# Shaping a nanobody against Tim21

The target is the mitochondrial import inner membrane translocase subunit Tim21 from rosids.

Target sequence: MFVAGYKIFNKALKRVQDDAQVRMRVGYPITGYGQESRNRAARQRIPNRIWHDEEGVEHVEVNFYIRGPHGAGKVFAEMFNDQADKQWKYTYLIVQIQAPSQAQLILESYLPSYNAAN

Starting nanobody, numbered sequentially along the chain: QVQLVESGGGLVQAGGSLRLSCAASGFDFNFFKTHWYRQAPGKEREWVAAIYSFDGRTHYADSVKGRFTISRDNAKNTVYLQMNSLKPEDTAVYYCNVMLEDSRGLLDDYWGQGTQVTVSS

The predicted pose of the binder on its target:
Amino acid sequence: MFVAGYKIFNKALKRVQDDAQVRMRVGYPITGYGQESRNRAARQRIPNRIWHDEEGVEHVEVNFYIRGPHGAGKVFAEMFNDQADKQWKYTYLIVQIQAPSQAQLILESYLPSYNAAN
Amino acid sequence: QVQLVESGGGLVQAGGSLRLSCAASGFDFNFFKTHWYRQAPGKEREWVAAIYSFDGRTHYADSVKGRFTISRDNAKNTVYLQMNSLKPEDTAVYYCNVMLEDSRGLLDDYWGQGTQVTVSS
């Protein structure tokens, strides 16, 4: 049973954990957490924002940290529930590797596609 | 050091217009995403509008759609909220929340201090 922010966090984390470039930079396994804290419960609290746009589409924004054996980073994700197919799509999924060296990886971006050939 | 400066608030009659600005000062910053929020005394902060830098897409709360327009000027590192047909219910402190990419390529959120909008009947 998940609240919306946790559902989106889990989707983003799985995508990040499966990404070859992220794994190359930070190693595996990769853990995700919401805050830098000595308190475990606080670390697992994932910052999130939820809003509904003018068409009633739900948007969920999550930001969290990742850590692997060789490095760490921060993840910025936003998804929306597409009314056309009721599937969650990424607005963006960005991983900023902070250790061992800085890098920015854009894993997903949803650009409006003009799909006249459908 | 990033500083966000909101401006453009003030006192206006119902039916009037104001244009709010949210400007980032500093070197080598790019806007990624901007939200406007507002908070009336004794109420929870309310989301108002959003704009994304990468495609220019905008979103609005239902309560302001058709009256407010969010836009950006990338050359000036400034985001605007044009507010038309103002109502007393729009009275609030308006805050910009900006996700910036800093000179190291890191994204982070920054909040302005707010600008007061007062709409008299």
């Amino acid at each position: 049973m998940f609240v919306a922010g946790y559902k989106i966090f889990n989707k983003a984390l799985k995508r990040v954990q499966d990404d070859a470039q992220v794994r190359m930079r930070v190693g595996y396994p990769i853990t995700g957490y919401g805050q830098e804290s000595r308190n475990r419960a606080a670390r697992q609290r994932i910052p999130n924002r939820i809003w509904h746009d003018e068409e009633g589409v739900e948007h969920v924004e999550v930001n969290f940290y990742i850590r692997g054996p060789h490095g760490a980073g921060k993840v910025f994700a936003e998804m929306f529930n597409d009314q056309a197919d009721k599937q969650w799509k990424y607005t963006y999924l960005i991983v900023q590797i902070q250790a061992p060296s800085q890098a920015q990886l854009i894993l997903e971006s949803y650009l409006p596609s003009y799909n006249a050939a459908n | 050091q990033v500083q966000l400066v909101e401006s453009g608030g003030g006192l206006v009659q119902a039916g009037g217009s104001l244009r709010l600005s949210c400007a980032a000062s500093g070197f080598d910053f790019n806007f990624f995403k901007t939200h406007w929020y507002r908070q009336a005394p004794g109420k929870e902060r309310e989301w108002v509008a959003a704009i994304y830098s990468f495609d220019g897409r905008t979103h609005y709360a239902d309560s302001v759609k058709g009256r407010f327009t969010i836009s950006r000027d990338n050359a000036k590192n400034t985001v605007y909220l044009q507010m038309n047909s103002l109502k007393p219910e729009d009275t609030a402190v308006y805050y910009c929340n900006v996700m910036l990419e800093d000179s190291r390529g890191l994204l982070d959120d920054y909040w302005g201090q707010g600008t007061q909008v007062t709409v008299s009947s």

The structures here are models, so every effect on binding is predicted rather than measured.

## CDR3 and CDR2 against the target's strands

The first mutant changes R to V at position 104, in the nanobody's CDR3, and computed binding goes down. The arginine only grazes target Q102, yet with valine the binder has no reliable placement; so faint a contact does not explain the loss. The starting sequence remains the template, the best design so far, on which each mutant is built.

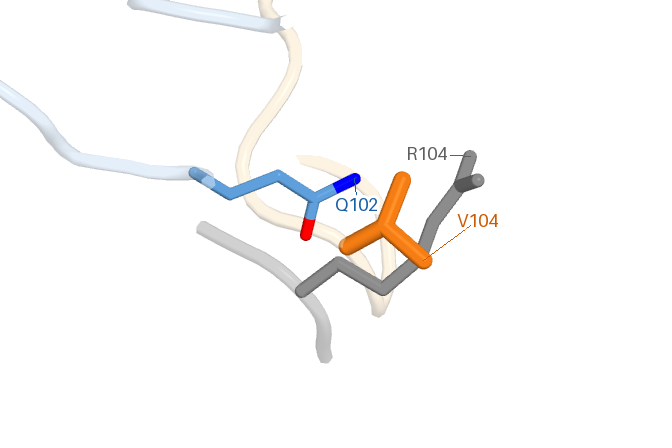
R to V at position 104 near target Q102, with the old side chain gray, the new one orange and target residues blue. Only one of the repeated predictions is pictured each time, with dashes for its possible hydrogen bonds; the text counts only contacts that most of the models share.

Pairing M to Y at position 99 with L to T at position 107, both in CDR3, sends computed binding down sharply. In the template, both residues rest on target F76, and L107 also lies against target I94 and Q96, with a backbone hydrogen bond to the latter. The mutant finds no convincing pose. A rigid ring and a small polar side chain may fit this largely nonpolar patch poorly, though either could be responsible.

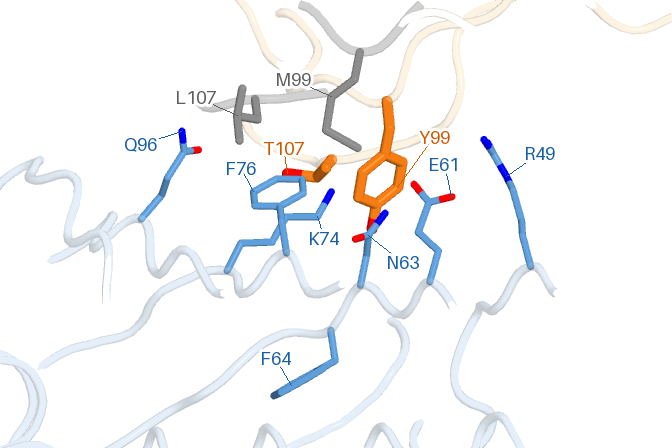
M to Y at position 99 and L to T at position 107, laid onto the template's pose near target F76 and Q96.

Computed binding also goes far down with Y to H at position 52, in CDR2. The tyrosine hydrogen-bonds to target E78 and lies against target E78 and T91, whereas the histidine mutant cannot be placed with confidence. In this arrangement, the shorter, polar ring probably reproduces neither the reach nor the packing of tyrosine.

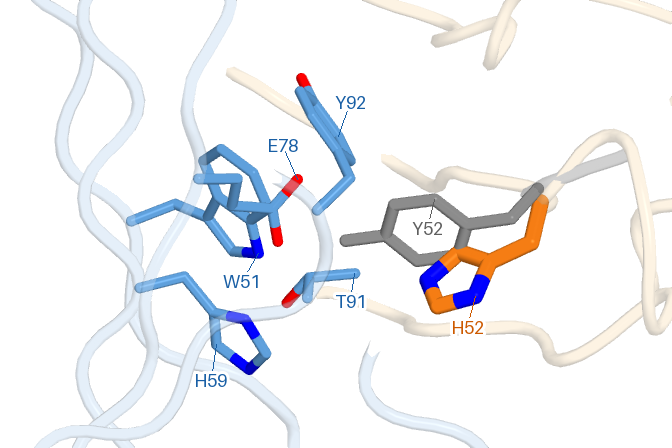
Y to H at position 52, laid onto the template's pose beside target E78 and T91.

With M to L at position 99 and G to Y at position 105, both in CDR3, computed binding goes up. Leucine keeps the contact with target F76. Where glycine offers only a backbone hydrogen bond to target Q96, tyrosine bonds to that glutamine and adds packing against it and target Q104. Nearby, binder L106 takes over target F76 and I94 from binder L107, and binder R104 gains a backbone hydrogen bond to target Q104. The added surface plausibly helps, although neither replacement is tested alone. Both enter the template.

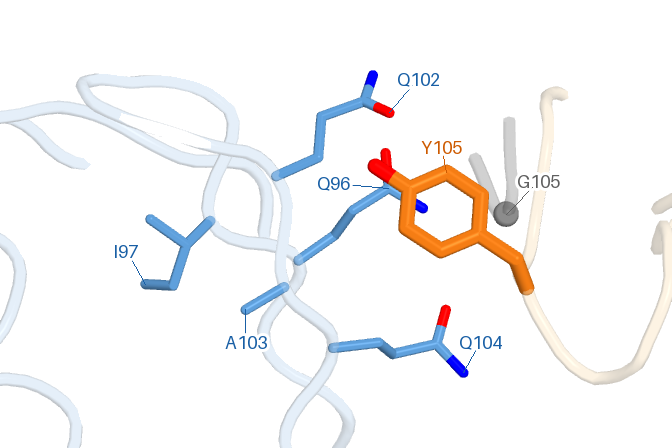
G to Y at position 105, with target Q96 and Q104.

The next CDR3 mutant combines N to T at position 97 with R to I at position 104, and computed binding goes down steeply. The template's N97 hydrogen-bonds to target R49, and its R104 has the backbone bond to target Q104. No dependable pose survives. Threonine may miss the arginine, or the branched isoleucine may disturb the loop, as valine perhaps does there.

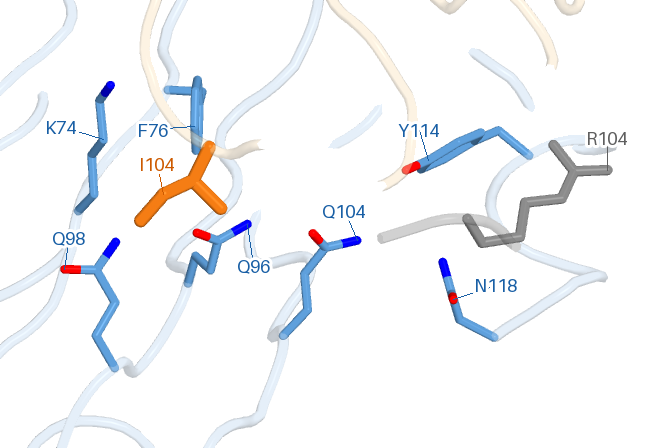
R to I at position 104, laid onto the template's pose near target Q96 and Q104.

L to I at position 106 together with D to Y at position 108, again in CDR3, brings computed binding down. The leucine covers target F76 and I94 and makes backbone hydrogen bonds to target Q96 and Q104; isoleucine merely brushes those glutamines. The aspartate forms a salt bridge with target K74, while the uncharged tyrosine finds no lasting partner. Binder L107 returns to target F76, apparently without making up for these losses.

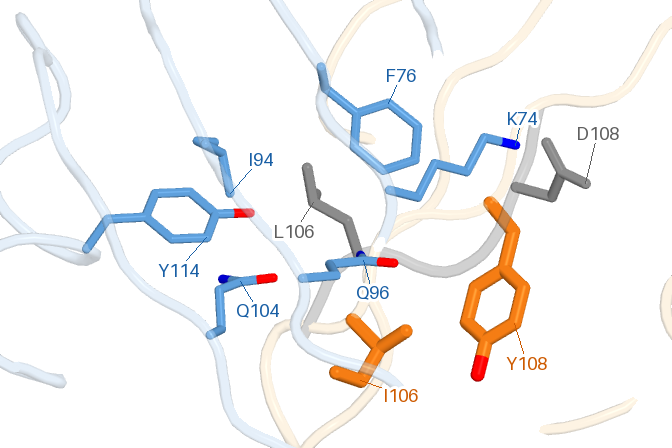
L to I at position 106 and D to Y at position 108, with target K74, F76, I94 and Q96.

## Around target E61, F76 and Y92

On its own, K to N at position 33, in CDR1, drives computed binding far down. The lysine makes salt bridges to target E61 and E78, and both leans on and hydrogen-bonds to target Y92. With asparagine the placement becomes uncertain, suggesting that this template relies on the long, charged side chain to reach those acids.

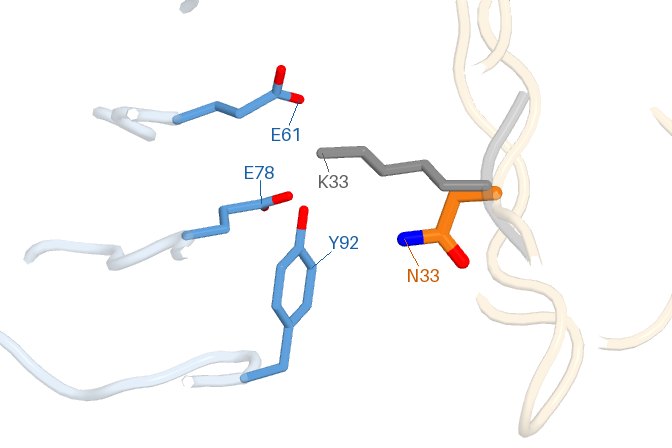
K to N at position 33, laid onto the template's pose among target E61, E78 and Y92.

Computed binding goes down heavily when R to S at position 57, in CDR2, accompanies L to F at position 99, in CDR3. The arginine only skims target T91 and Y110, while the leucine sits against target F76. The mutant has no trustworthy pose. Crowding by a ring at 99 would agree with the earlier tyrosine result, but the lost arginine may also matter.

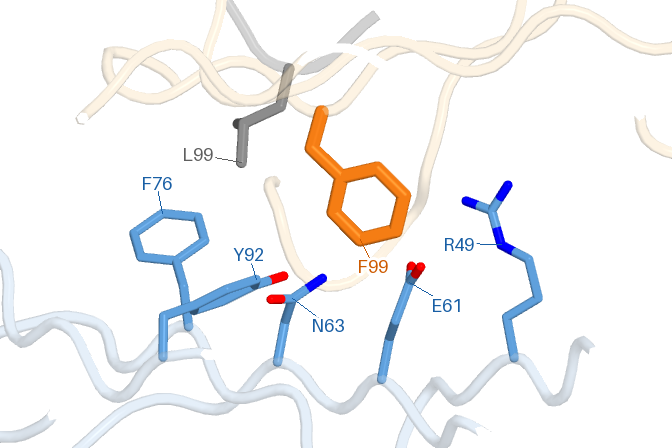
L to F at position 99, with target E61, N63 and F76.

K to N at position 33 returns alongside L to S at position 107, in CDR3, and computed binding goes up. The nanobody shifts on the target. In place of the lysine's salt bridges, N33 hydrogen-bonds to and nestles against target E61 and Y92. Binder F31 gains target F76 and Q96, and binder H35 gains target R49, while binder F32 leaves target Y92 and CDR2 gives up its packing against target L111.

Serine makes no stable contact, and the leucine it replaces hardly reaches target F76, yet this is the only difference from the asparagine mutant above. Its effect is presumably indirect, perhaps letting CDR3 accommodate a pose that suits N33. Both replacements are carried forward.

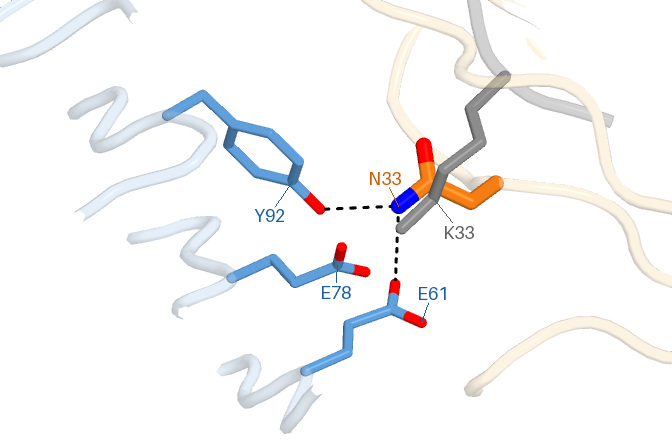
K to N at position 33, with target E61, E78 and Y92.

## The CDR1 and CDR2 surface

D to T at position 28, in CDR1, leaves computed binding essentially unchanged. Neither residue holds a contact with the target, which probably explains why removing the charge matters so little. The template keeps its aspartate.

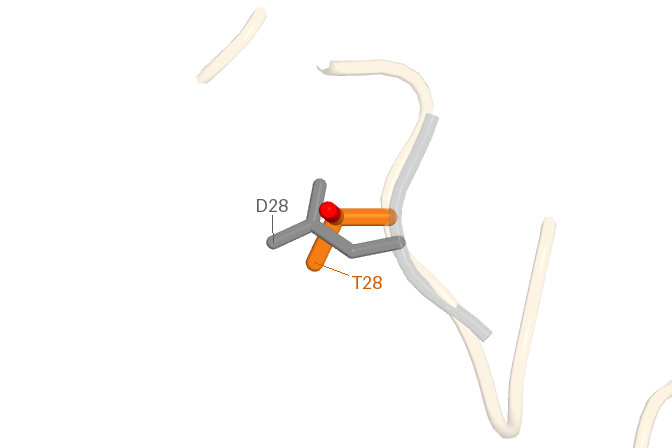
D to T at position 28, with no target residue near enough to draw.

A mutant with H to F at position 35, in CDR1, and F to L at position 54, in CDR2, takes computed binding a long way down. The template's H35 lies against target R49 and W51, and its F54 covers target I94, I106 and S109. In the mutant the pose moves: F35 meets target P29 instead, and L54 has no consistent partner. Losing both footholds likely explains the drop, though which replacement displaces the binder is unresolved.

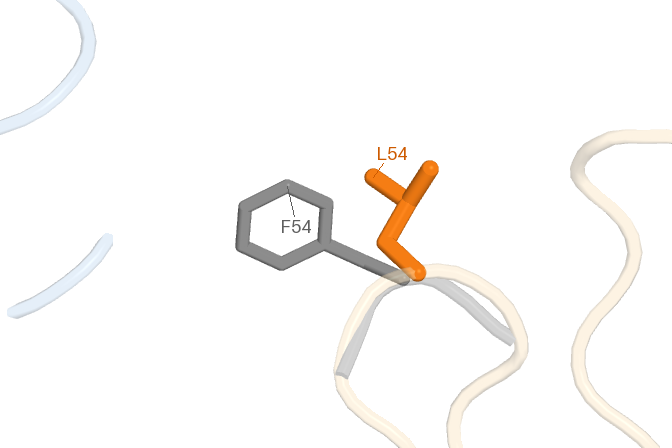
F to L at position 54, with the old binder laid onto the new pose and no target residue near enough to draw.

With F to Y at position 54 and H to K at position 59, both in CDR2, computed binding again goes down sharply. Binder H59 fits against target W51, D53 and E54 and hydrogen-bonds to that glutamate. Lysine might seem suited to these acids, but the mutant cannot be positioned reliably. The flat histidine ring may matter more than added charge, or the new hydroxyl at 54 may sit badly near target I94 and I106.

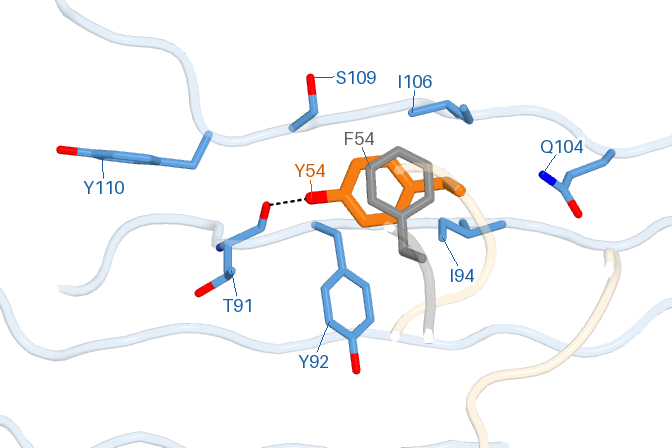
F to Y at position 54, with target Y92, I94, I106 and S109.

Changing F to R at position 32, in CDR1, makes computed binding go up. The phenylalanine only brushes target N63 and K74, whereas arginine lies against target F76. Around it, binder F31 trades target Q96 for I94, binder N33 gains a hydrogen bond to target E78, and binder F54 reaches target Y92. These gains seem to outweigh both a positive charge close to target K74 and the lost hydrogen bond between binder E101 and target Y65. R32 joins the template.

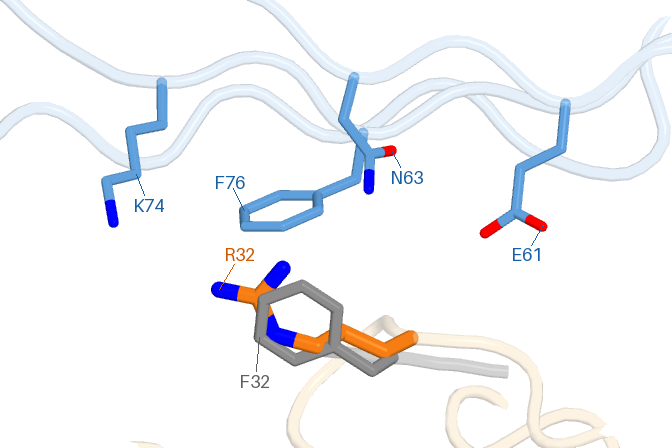
F to R at position 32, with target N63, K74 and F76.

## From target P47 across the strands

Computed binding holds about level with N to W at position 97 and L to Y at position 106, both in CDR3. Tryptophan exchanges the asparagine's hydrogen bond to target R49 for packing against the same residue. Tyrosine settles on target P47, where leucine only grazes target Q35, and binder S103 picks up target Q35 and R45. The extra contacts bring no clear benefit, and neither replacement is kept.

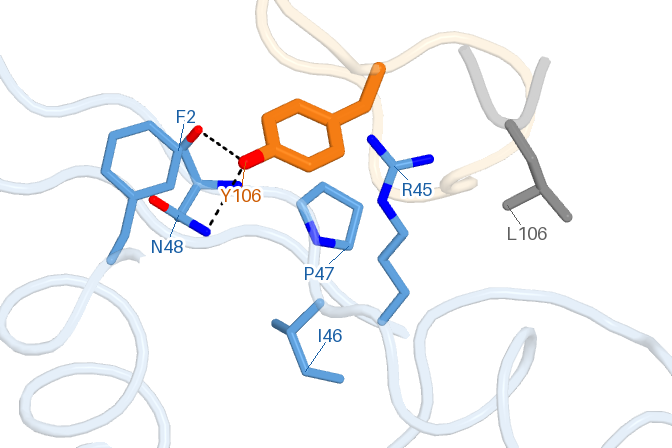
L to Y at position 106 near target R45 and P47, with the old binder laid onto the new pose.

R to F at position 57, in CDR2, plus L to Y at position 99, in CDR3, pushes computed binding far down. The arginine is marginal, just reaching target T91 and L111. The leucine, however, is now surrounded by target P47, N48, E61, V62 and N63, with a backbone hydrogen bond to N63. The mutant has no credible placement. A ring at 99 is again the likelier cause, although it never appears without a second replacement.

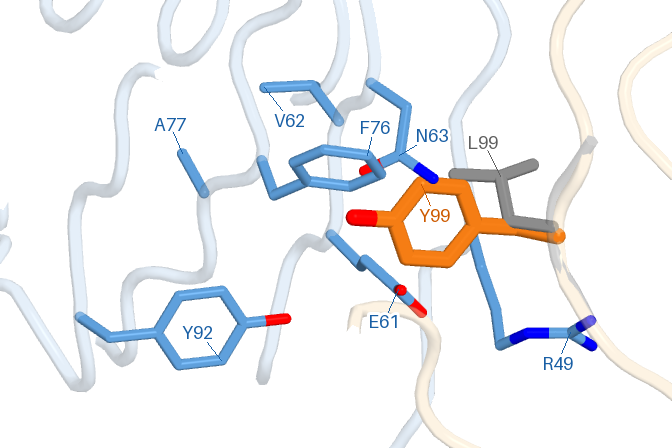
L to Y at position 99, laid onto the template's pose near target E61, V62 and N63.

Combining F to N at position 31, in CDR1, with Y to L at position 52, in CDR2, hardly moves computed binding. Asparagine preserves the packing against target F76 and I94 and turns the contact with target Q104 into a hydrogen bond. Leucine loses the tyrosine's hydrogen bonds to target H59 and E78 and loosens its hold on target W51, E78 and T91. One change may offset the other, or this pose may depend less on Y52 than the starting one does. The template stays as it is.

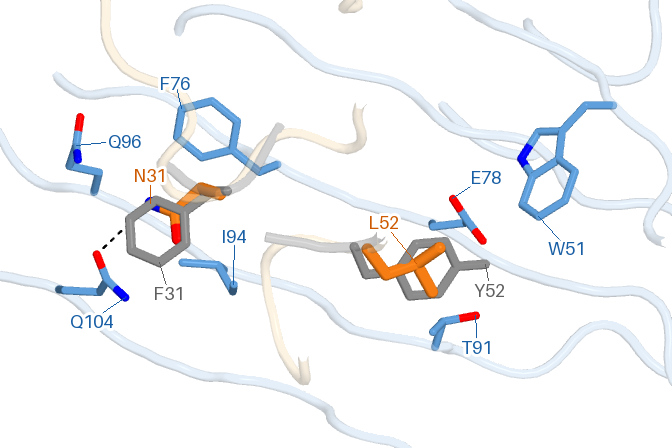
F to N at position 31 and Y to L at position 52, with target W51, F76, E78 and Q104.

Computed binding goes down for L to R at position 100 with S to T at position 103, both in CDR3. The old residues make only glancing contact with target P47 and Q35, respectively. Arginine adds a backbone hydrogen bond to target N63, while threonine bonds to target Q35 and the backbone of target R45, and lies along target R45 to P47. However, binder R32 leaves target F76, and binder E101 no longer rests on target N63. Contacts on the strands may be worth more than those gained.

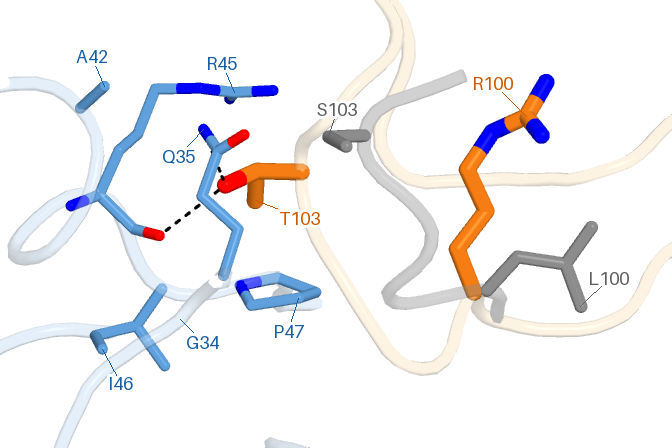
S to T at position 103 and L to R at position 100 near target Q35, R45 and P47, with the old binder laid onto the new pose.

L to I at position 99, in CDR3, makes no real difference to computed binding. Isoleucine retains target P47, N48 and E61 and the backbone hydrogen bond to target N63, while trading packing against target V62 and N63 for R49. The site seems to accept either aliphatic shape, and leucine stays.

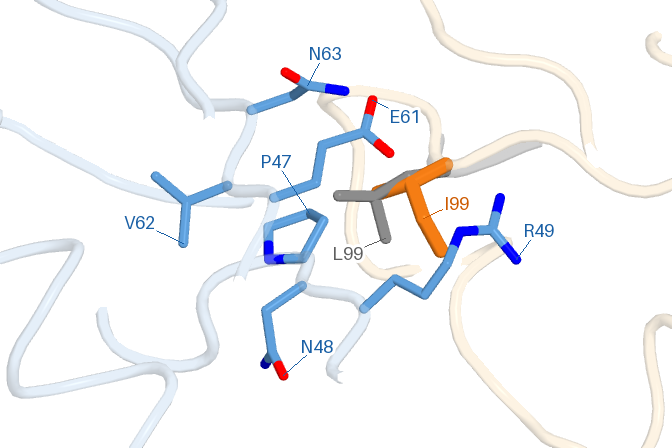
L to I at position 99, among target P47, N48, R49, E61 and N63.

With E to Y at position 101 and D to Y at position 108, both in CDR3, computed binding goes down a great deal. The glutamate lies against target N63 and Y65 and forms a salt bridge with target K74; its replacement meets target Q35 instead. D108 has no regular partner in this template, while Y108 rests on target R45, I46 and P47. Losing the glutamate's contacts is the simplest explanation, though either tyrosine could be drawing the loop out of place.

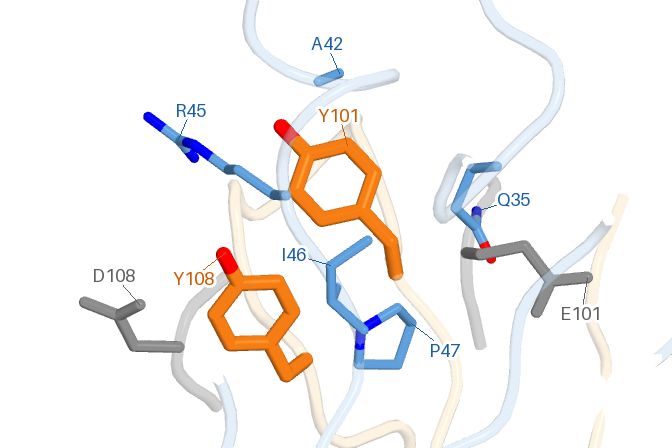
E to Y at position 101 and D to Y at position 108 near target Q35, R45 and P47, with the old binder laid onto the new pose.

## The whole interface

The best design carries F to R at position 32, K to N at position 33, M to L at position 99, G to Y at position 105 and L to S at position 107. Its computed binding is far above that of the starting nanobody, and its interface is confidently predicted.

Final sequence: QVQLVESGGGLVQAGGSLRLSCAASGFDFNFRNTHWYRQAPGKEREWVAAIYSFDGRTHYADSVKGRFTISRDNAKNTVYLQMNSLKPEDTAVYYCNVLLEDSRYLSDDYWGQGTQVTVSS

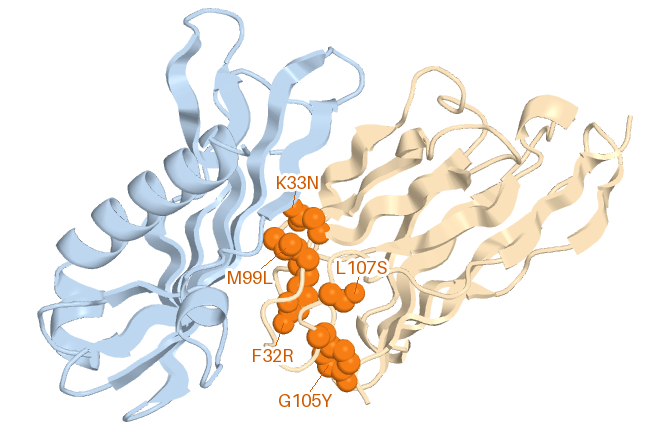
The final complex, with the target pale blue, the binder pale orange and side chains that differ from the start as orange spheres.

The predictions favor a binder that covers the aromatic and aliphatic side chains on Tim21's strands while pairing with the polar groups among them. In CDR1, that means packing against target F76 from F31 and the long side chain of R32. At 33, asparagine hydrogen-bonds to target E78 and Y92, but it is favored over lysine only in company with serine at 107.

Rings carry much of the remaining surface. Binder F54 covers target Y92, I94 and I106, while binder H35, Y52, H59 and framework W47 gather around target W51. Binder H59 and framework K65 also engage target E54. In CDR3, the models prefer leucine or isoleucine at 99 and a glutamate at 101 facing target K74, while 97 can apparently meet target R49 through either hydrogen bonding or packing.

The predictions argue against histidine at 52 and valine at 104, at least in the starting pose. From paired replacements, and so less certainly, they also argue against aromatics at 99, tyrosine at 108 and disturbing binder H35, F54, H59 or E101. Extra contacts with target Q35 and the stretch from R45 to P47 bring no predicted gain, and computed binding goes down when they come at the expense of contacts on the strands.